# An antibody Fv against the molybdopterin synthase sulfur carrier subunit

The surface this antibody covers on the bacterial molybdopterin synthase sulfur carrier subunit combines hydrophobic strand residues, a scattering of basic side chains and a C-terminal tail ending in two glycines.

Target sequence: MRILLPTHVQSYTGGTAELDLPDAPTLAALFVELDARYPGLRFRVIDEQGAMRPHFKAFVNGEIERDMRAALPAGAEVMLVAALSGG

Starting heavy-chain and light-chain variable domains: VH: QVQLQQSGPRLVRPSQTLSLTCAISGDSISKKLRLWSWIRQSPSRGLEWLGRTEVYSGQDNYYAVSVKSRITVNPDTSRNQFTLQLNSVTPEDTALYYCARSEYSFGPAEEFHYWGQGTLVTVSS VL: QSALTQPASVSGSPGQSITISCTGTSSDDIDFDFVSWYQQHPDKAPKVLLYDVSKRPSGVSSRFSGSKSGNTASLTISGLQAEDQADYHCSSLTSSGLTVFGGGTKLTVL

Here is the predicted structure of the unmutated complex.
Amino acid sequence: MRILLPTHVQSYTGGTAELDLPDAPTLAALFVELDARYPGLRFRVIDEQGAMRPHFKAFVNGEIERDMRAALPAGAEVMLVAALSGG
Amino acid sequence: QVQLQQSGPRLVRPSQTLSLTCAISGDSISKKLRLWSWIRQSPSRGLEWLGRTEVYSGQDNYYAVSVKSRITVNPDTSRNQFTLQLNSVTPEDTALYYCARSEYSFGPAEEFHYWGQGTLVTVSS
Amino acid sequence: QSALTQPASVSGSPGQSITISCTGTSSDDIDFDFVSWYQQHPDKAPKVLLYDVSKRPSGVSSRFSGSKSGNTASLTISGLQAEDQADYHCSSLTSSGLTVFGGGTKLTVL
């Protein structure tokens, strides 16, 4: 599973914008795995209720995915984007 | 070349609805990663973001807490424009109103905020 | 309502550097990774100078730089010029994805 990160979270990955991780079954599971590897990353993007914060969006194979528990395709590319301010 | 052209009345009576239109050229309101906002400016409050619409993803709308009960931002994809409706206006809603575009970033983003020319709206009887 | 506090005015002489601060309160949960700065000349719409704290759009002078520390973002203008006399606004996002602006700062070039 290929993970693309916006600059806004790259401080947690030491500046790395692209990760290659084992397939996760859902976005929720993906962010648990990301946090285990990069402590604090999950709370940066996911709120206390388990929802993605509104100024972030996730694209799975180029299509927006709003459901944190939806099944992810095998070998999916997950791209996380963040809003520019002022919007 | 992106341009945002505003139109709408400059005088609105208290308790009426303020309606403004922002017409888009050089871009599409439905384009991925676009955020379409209304912002106003007054001497007493400075710049104040009112709300936005995000059309490409099923029309997500976000509104400032201060106006959430009175505001609607409506995209019109067929006319490539979006509108502000602010209900039950008072003199405190007198301001210079702007529409603006921003975006979600991925990689080297070279597109920046574009602002309309501004519309001064006076709310008085 | 401004969740971001800026000084009302700052001044400097040509060739000097000045810094404008933008400070949030912890109760507003401001996400300071999303700070932008805008320059506004009289009778004109704001123009973005910086986004994502320190990134400059194409065509913006390298004399404009940005940083953050804790709950404060800073815009620094080096080599101050007469045309830098304007209003300056900061903005950011809340953790709920809402946009907030600072109260604005009037820069006078003496």
């Amino acid at each position: 599973m290929r993970i693309l990160l916006p600059t806004h979270v790259q401080s947690y990955t030491g500046g790395t914008a692209e990760l290659d991780l084992p397939d996760a079954p859902t976005l929720a599971a993906l962010f648990v795995e990301l946090d285990a590897r990069y402590p604090g990353l999950r709370f940066r993007v996911i709120d206390e209720q388990g929802a993605m914060r509104p100024h972030f969006k996730a694209f799975v194979n180029g299509e927006i995915e709003r459901d944190m528990r939806a099944a992810l395709p095998a070998g999916a590319e997950v791209m996380l984007v963040a809003a520019l301010s002022g919007g | 070349q992106v341009q945002l052209q505003q139109s709408g009345p400059r005088l609105v009576r208290p308790s009426q609805t303020l309606s403004l239109t922002c017409a888009i050229s050089g871009d599409s309101i439905s384009k991925k990663l676009r955020l379409w906002s209304w912002i106003r400016q007054s001497p007493s409050r400075g710049l104040e973001w009112l709300g936005r619409t995000e059309v490409y993803s099923g029309q997500d709308n976000y509104y400032a807490v201060s106006v959430k009960s009175r505001i609607t931002v409506n995209p019109d994809t067929s006319r490539n424009q979006f509108t502000l409706q602010l209900n039950s206006v008072t003199p405190e809603d007198t301001a210079l109103y702007y529409c603006a575009r921003s975006e979600y970033s991925f990689g080297p983003a070279e597109e920046f905020h574009y602002w309309g020319q501004g519309t001064l709206v006076t709310v008085s009887s | 309502q401004s969740a971001l506090t800026q000084p009302a005015s700052v001044s400097g002489s040509p060739g000097q550097s000045i810094t404008i601060s933008c400070t949030g309160t912890s109760s507003d949960d401001i996400d300071f990774d999303f700070v932008s700065w805008y320059q506004q000349h009289p009778d004109k719409a704001p123009k973005v100078l910086l986004y994502d704290v320190s990134k400059r759009p194409s065509g913006v002078s390298s004399r404009f730089s940005g940083s953050k520390s804790g709950n404060t973002a800073s815009l620094t203008i080096s080599g101050l010029q007469a045309e830098d006399q304007a209003d300056y606004h900061c903005s950011s996002l809340t953790s709920s994805g809402l946009t907030v602006f600072g109260g604005g700062t009037k820069l006078t070039v003496l």

All structures and effects on binding here are a model's plausible guesses, not measurements. Numbering runs sequentially along each chain and follows no antibody convention. Each step makes a pair of replacements in the template, the best design so far.

## The heavy-chain loops over the target's strands

With heavy-chain Lys32Val and Tyr104Gly in place, the binder is predicted to roughly match the template. In CDR-H1, valine gives up the lysine's hydrogen bond to the backbone of target Gly62. In CDR-H3, the tyrosine bonds to the backbone of target Pro54 and lies against Lys57 and Val81 through Ala83, whereas glycine only grazes the tail. The contacts do not explain why these losses are tolerated.

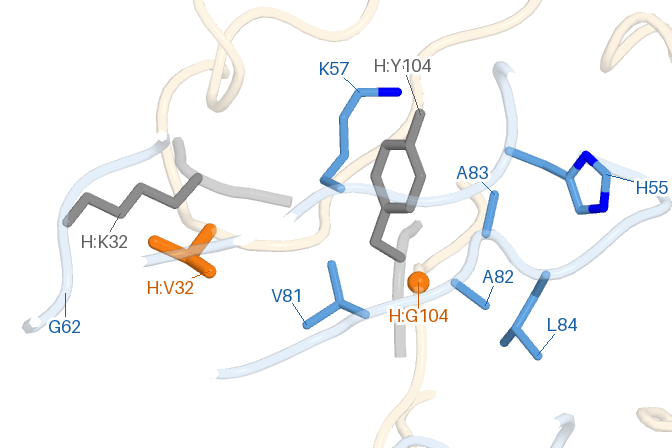
Heavy-chain Lys32Val and Tyr104Gly near target Lys57, Gly62 and Val81 through Leu84, with old side chains gray, new ones orange and target residues blue. Throughout, dashed lines are the polar contacts of just the one model drawn; the description keeps to bonds found in a majority of the models.

The next step evaluates heavy-chain Tyr104Asn and Phe106Met, and modelled binding is about as strong as the template's. Asparagine retains only target Val81 and Ala82. Methionine leaves target Met79, keeps Val81 and reaches Leu4 through Pro6, so its flexible chain may offset the smaller footprint nearby.

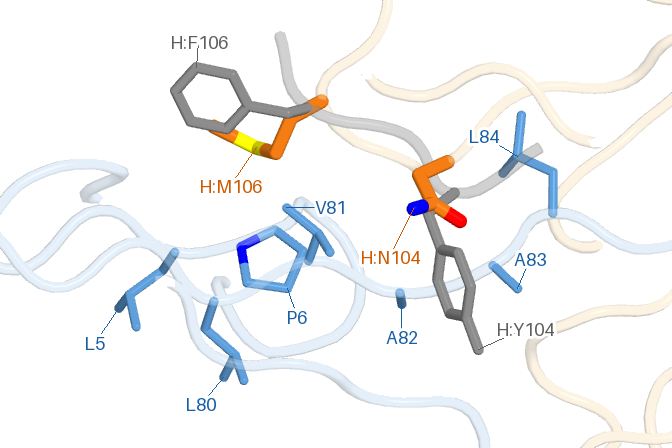
Heavy-chain Tyr104Asn and Phe106Met with target Leu5, Pro6, Val81 and Ala82.

Heavy-chain Leu33Gly and Ser57Gly are expected to leave binding about as tight as before. The first loses its contact with target Phe59, which heavy-chain Lys32 takes up. The second, in CDR-H2, releases target Ile64 but keeps its hydrogen bond to Arg66, which comes from the backbone and needs no side chain.

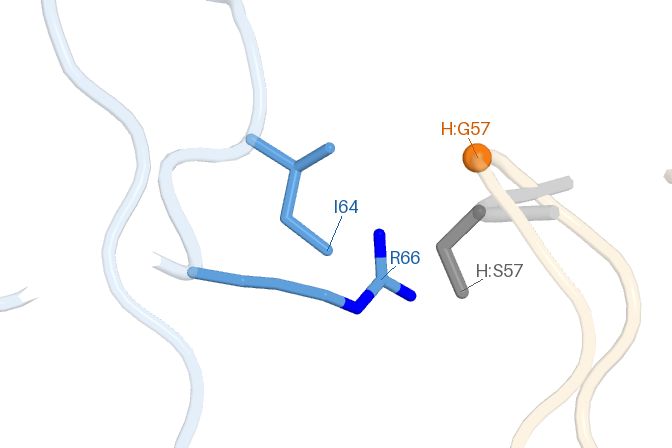
Heavy-chain Ser57Gly beside target Ile64 and Arg66.

## The light-chain loops and neighbouring CDR-H2

Against the template, light-chain Gly97Asn with Thr99Leu in CDR-L3 is computed as roughly equivalent. Where glycine hardly reaches the target, asparagine hydrogen-bonds to its Arg44 and His55; leucine trades target Gly86 for Ser85. The pose shifts, however, and heavy-chain hydrogen bonds to target Leu84 and Gly87 disappear, perhaps cancelling the gains.

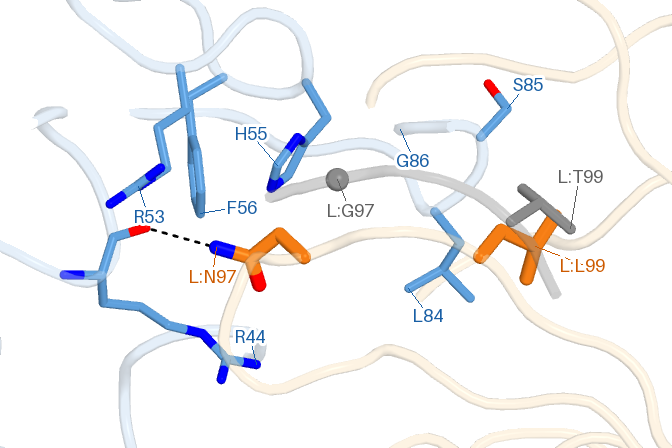
Light-chain Gly97Asn and Thr99Leu near target Arg44, His55 and Ser85, with the old binder laid onto the new pose.

With light-chain Phe34Tyr and Ser92Gly, the binder is predicted to underperform the template. The CDR-L1 phenylalanine nestles among target His8, His55, Phe56, Ala82 and Ala83, while the serine just brushes Ser85. So enclosed a site may lack room for a hydroxyl, but the variant cannot be placed reliably and neither replacement is tested alone.

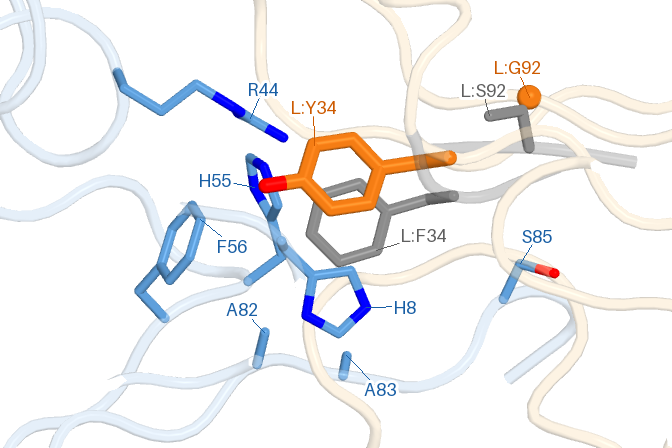
Light-chain Phe34Tyr and Ser92Gly, laid onto the template's pose, among target His8, His55, Phe56 and Ser85.

Heavy-chain Arg52Ser with light-chain Lys55Leu gives a predicted affinity close to the template's. The arginine only skims target Pro54 and Gly87, and the CDR-L2 lysine hydrogen-bonds to target Thr7. Neither new residue keeps a lasting contact, which suggests that both original side chains are dispensable here.

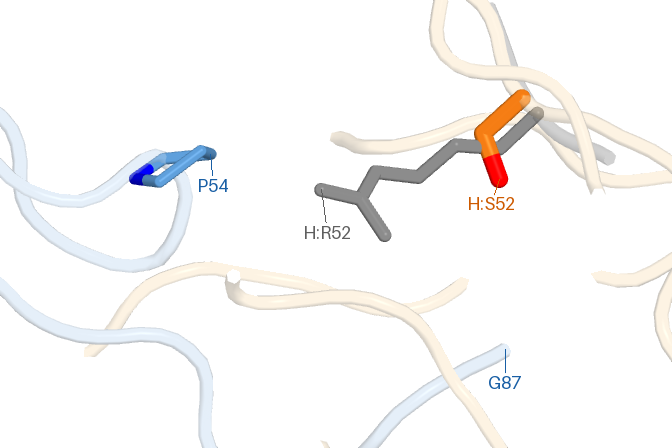
Heavy-chain Arg52Ser beside target Pro54 and Gly87.

Light-chain Asp31Glu and Gly97Pro are expected to leave binding far weaker. The aspartate forms a salt bridge with target Arg44, and the glycine lies at the edge of Pro54 and His55. Glutamate might misplace the charge, or proline might strain CDR-L3, but no trustworthy model of the complex emerges to separate these ideas.

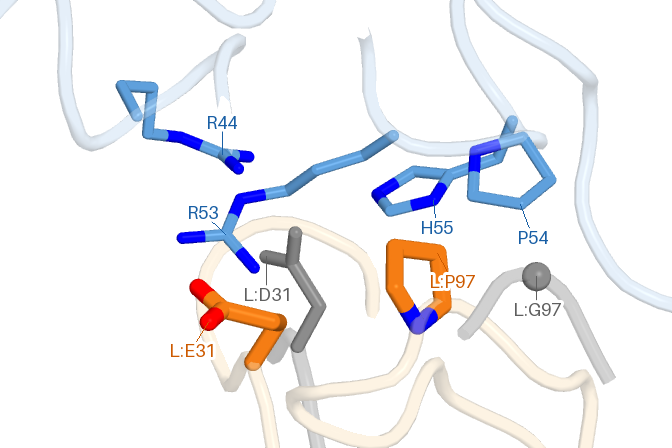
Light-chain Asp31Glu and Gly97Pro, laid onto the template's pose, near target Arg44, Pro54 and His55.

Compared with the template, still the starting design, heavy-chain Ser57Gly with light-chain Ser95Asp is computed as better, and both are carried forward. Light-chain position 95 goes from a glancing contact to a backbone hydrogen bond with target Arg53, and its new negative charge plausibly suits that basic neighbourhood. The glycine again keeps target Arg66 and releases Ile64, but now heavy-chain Tyr56 engages both. Since Ser57Gly has a different partner in its earlier appearance, the credit cannot be divided.

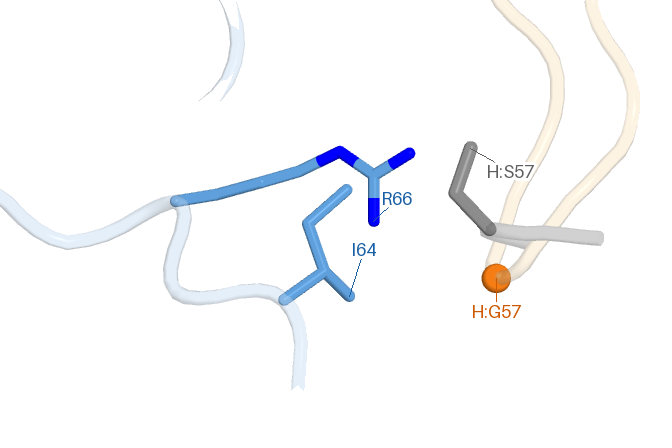
Heavy-chain Ser57Gly with target Ile64 and Arg66.

## The tail and the rim around it

With heavy-chain Glu103Gly and Phe106Tyr in place, the binder is predicted to outbind the template and takes its place. Glycine preserves the main-chain hydrogen bond to target Leu84. Tyrosine rests on target Val81, where the phenylalanine no longer holds a steady contact, and heavy-chain Gly58 adds a backbone bond to target Arg66. A more pliable CDR-H3 may help the ring settle.

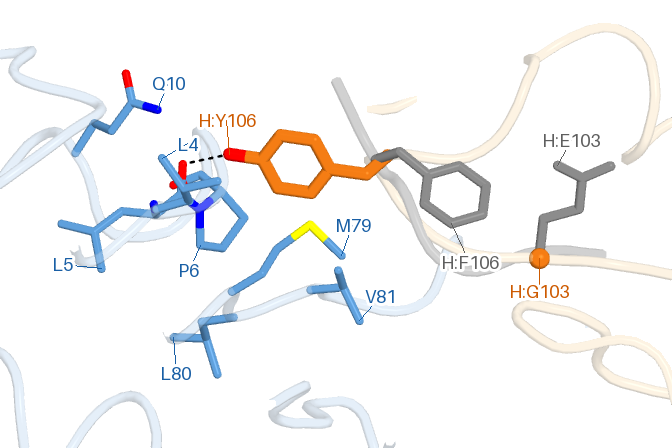
Heavy-chain Glu103Gly and Phe106Tyr with target Leu4 through Pro6, Met79 and Val81.

Heavy-chain Leu35Met and Glu110Leu come next, and modelled binding is weaker than the template's. Methionine presses against target Ala83 and Gly87, where leucine scarcely meets Ala83; heavy-chain position 110 has no lasting contact in either form. Contacts elsewhere with target Arg66, Ser85 and Gly86 are lost, possibly because the longer side chain nudges the tail.

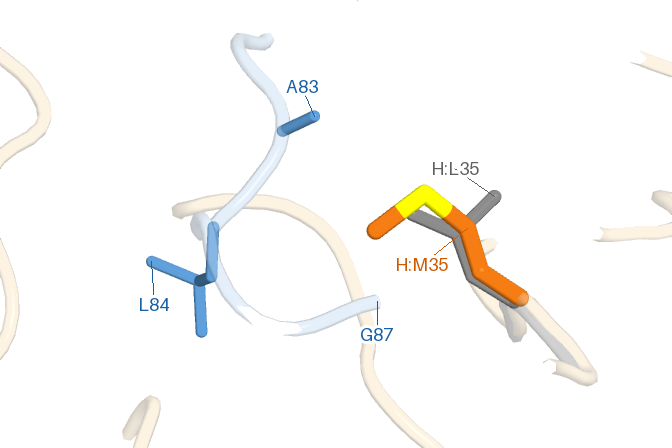
Heavy-chain Leu35Met beside target Ala83, Leu84 and Gly87.

Heavy-chain Tyr56Gly and light-chain Ser92Asp are expected to loosen binding. The tyrosine covers target Ile64 and hydrogen-bonds to Glu63 and, through its backbone, Arg66; glycine does none of this. The aspartate, like the serine, only grazes target Ser85. Losing the ring is a likely cost, although a poorly partnered charge could also contribute.

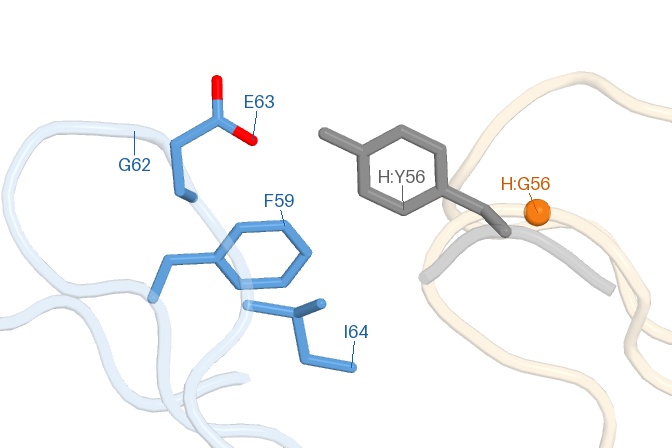
Heavy-chain Tyr56Gly near target Phe59, Glu63 and Ile64.

Set against the template, light-chain Tyr51Glu with Asp95Tyr is computed as worse. The framework glutamate still touches target Leu84, but offers a charged group where an aromatic ring meets that nonpolar side chain. The new CDR-L3 tyrosine loses the backbone bond to target Arg53 and makes only faint contacts. Either change could account for the decline.

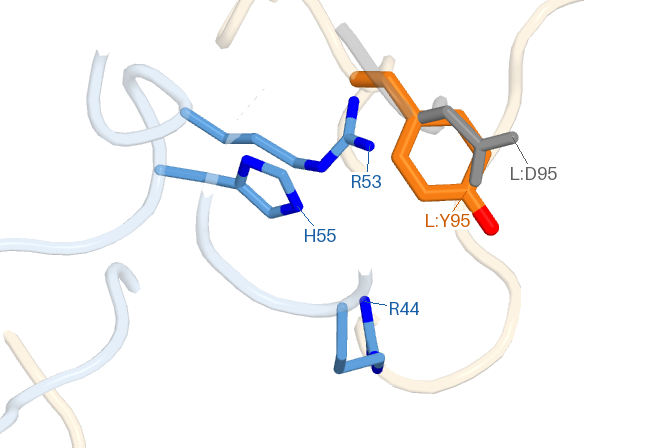
Light-chain Asp95Tyr near target Arg44, Arg53 and His55.

## The hydrophobic patch and the base of the tail

Carrying heavy-chain Leu33Phe and Ser102Gly, the binder is predicted to outbind the template, and both replacements are kept. Leucine reaches only target Phe59, whereas phenylalanine spans Phe59, Met79 and Val81, a nonpolar patch that seems suited to a broad ring. Glycine eases away from target Gly87 and may give the tail room. Their separate contributions are unknown.

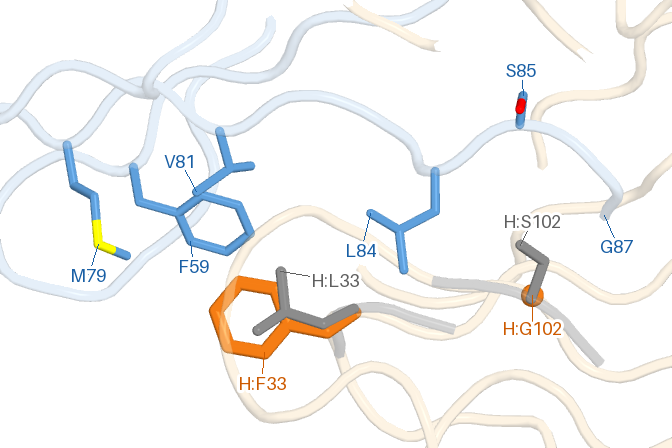
Heavy-chain Leu33Phe and Ser102Gly with target Phe59, Met79, Val81 and Gly87.

Evaluated on this template, heavy-chain Tyr104Gly with His113Lys gives far weaker predicted binding. The tyrosine lies across target Lys57 and Val81 through Ala83, and the histidine against Leu84. No dependable pose is found for the variant, so it is only an inference that the base of the tail loses its support.

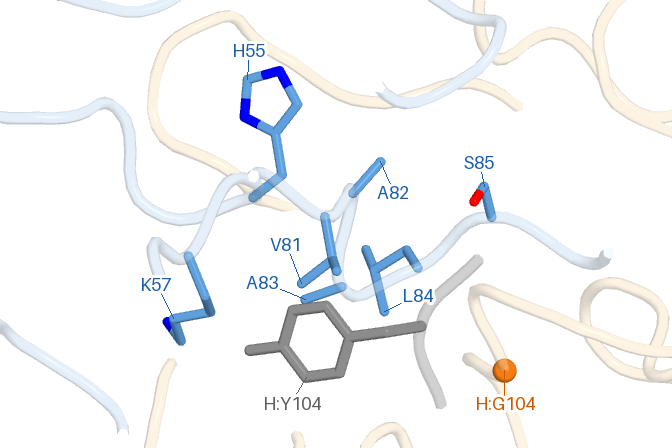
Heavy-chain Tyr104Gly with target Lys57 and Val81 through Ser85.

Heavy-chain Gly103Glu and Tyr104Met are expected to leave the target held far less tightly. The restored glutamate keeps the backbone bond to target Leu84, and methionine retains the tyrosine's partners while adding target His55 and Phe56. These local contacts do not explain the drop. Losses elsewhere may matter more: heavy-chain Phe33 leaves target Met79, and heavy-chain Trp49 and Ser105 lose hydrogen bonds to target Gly87 and Ala82.

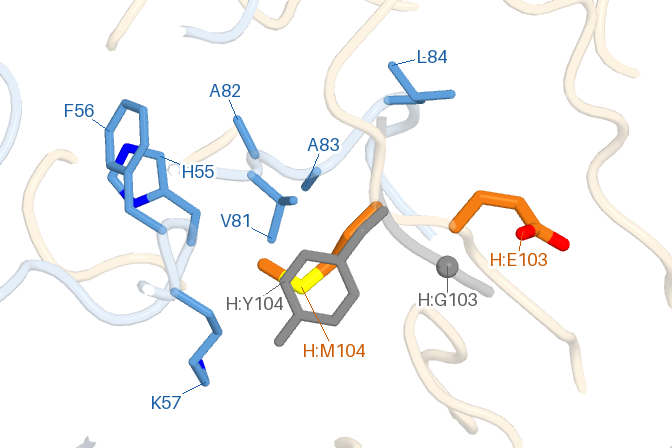
Heavy-chain Gly103Glu and Tyr104Met near target His55 through Lys57 and Val81 through Leu84.

Relative to the template, heavy-chain Arg52Asp with light-chain Phe34Tyr is computed as far worse. The tyrosine keeps target His8, His55 and Ala82 but loses Phe56, Ala83 and the backbone bond to Ser85. The aspartate, like the arginine, makes little contact, yet heavy-chain Ser37 and Trp49 lose their bonds to target Gly87. The hydroxyl may unseat the ring, and the acid may repel the target's terminal carboxylate.

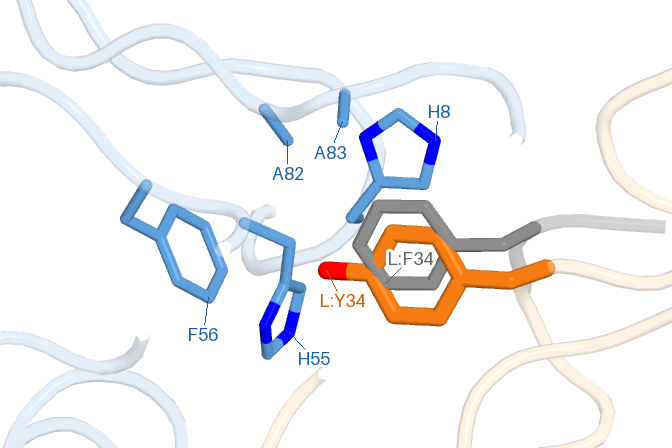
Light-chain Phe34Tyr among target His8, His55, Phe56, Ala82 and Ala83.

With heavy-chain Ile29Ser and Tyr104Gly in place, the binder is predicted to fall far short of the template. Heavy-chain position 29 has no steady contact before or after, while glycine forfeits all the tyrosine's packing. The pose shifts, and CDR-H1 lets go of target Phe59, Gly62 and Met79. Since the starting design tolerates Tyr104Gly, the remodelled interface may depend more on the ring, although the isoleucine could also be supporting CDR-H1 from within.

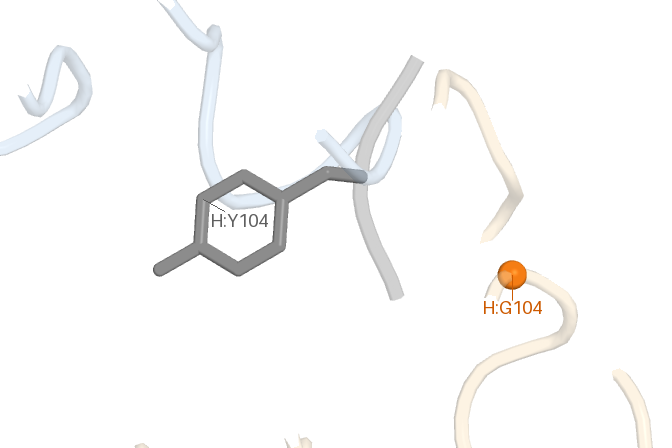
Heavy-chain Tyr104Gly, with the old binder laid onto the new pose.

## The interface as a whole

The best design carries heavy-chain Leu33Phe, Ser57Gly, Ser102Gly, Glu103Gly and Phe106Tyr with light-chain Ser95Asp. It is predicted to be far better than the start, and its interface is modelled with confidence.

Final sequences: VH: QVQLQQSGPRLVRPSQTLSLTCAISGDSISKKFRLWSWIRQSPSRGLEWLGRTEVYGGQDNYYAVSVKSRITVNPDTSRNQFTLQLNSVTPEDTALYYCARGGYSYGPAEEFHYWGQGTLVTVSS VL: QSALTQPASVSGSPGQSITISCTGTSSDDIDFDFVSWYQQHPDKAPKVLLYDVSKRPSGVSSRFSGSKSGNTASLTISGLQAEDQADYHCSSLTDSGLTVFGGGTKLTVL

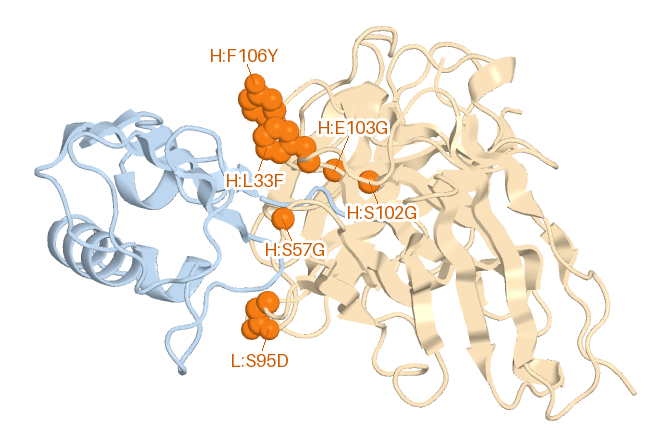
The final complex, with the target pale blue, the binder pale orange and side chains that differ from the start as orange spheres.

The predictions favor aromatic side chains over the target's nonpolar surface: heavy-chain Phe33 and Tyr106 around target Phe59, Met79 and Val81, heavy-chain Tyr56 on target Ile64, and heavy-chain Tyr104 with light-chain Phe34 at the base of the tail. The tail itself is held largely by hydrogen bonds to its backbone, from partners including heavy-chain Ser37, Trp49, Gly103 and Ser105 and light-chain Ser36, Tyr38 and Thr99.

They also favor acids near the target's basic residues: heavy-chain Glu54 and Asp60 for target Lys57 and Arg66, and light-chain Asp31 and Asp95 for target Arg44 and Arg53. Glycine suits heavy-chain positions 57, 102 and 103, where a backbone bond or extra room appears sufficient.

The changes to avoid, on these predictions, are removing the ring at heavy-chain 56 or 104 in the refined interface, adding a hydroxyl to light-chain Phe34, and placing acids beside the tail. Methionine at heavy-chain 35, glutamate at light-chain 31 and proline at light-chain 97 are also suspect. Because every replacement is made with a partner, each preference at a single position remains an inference.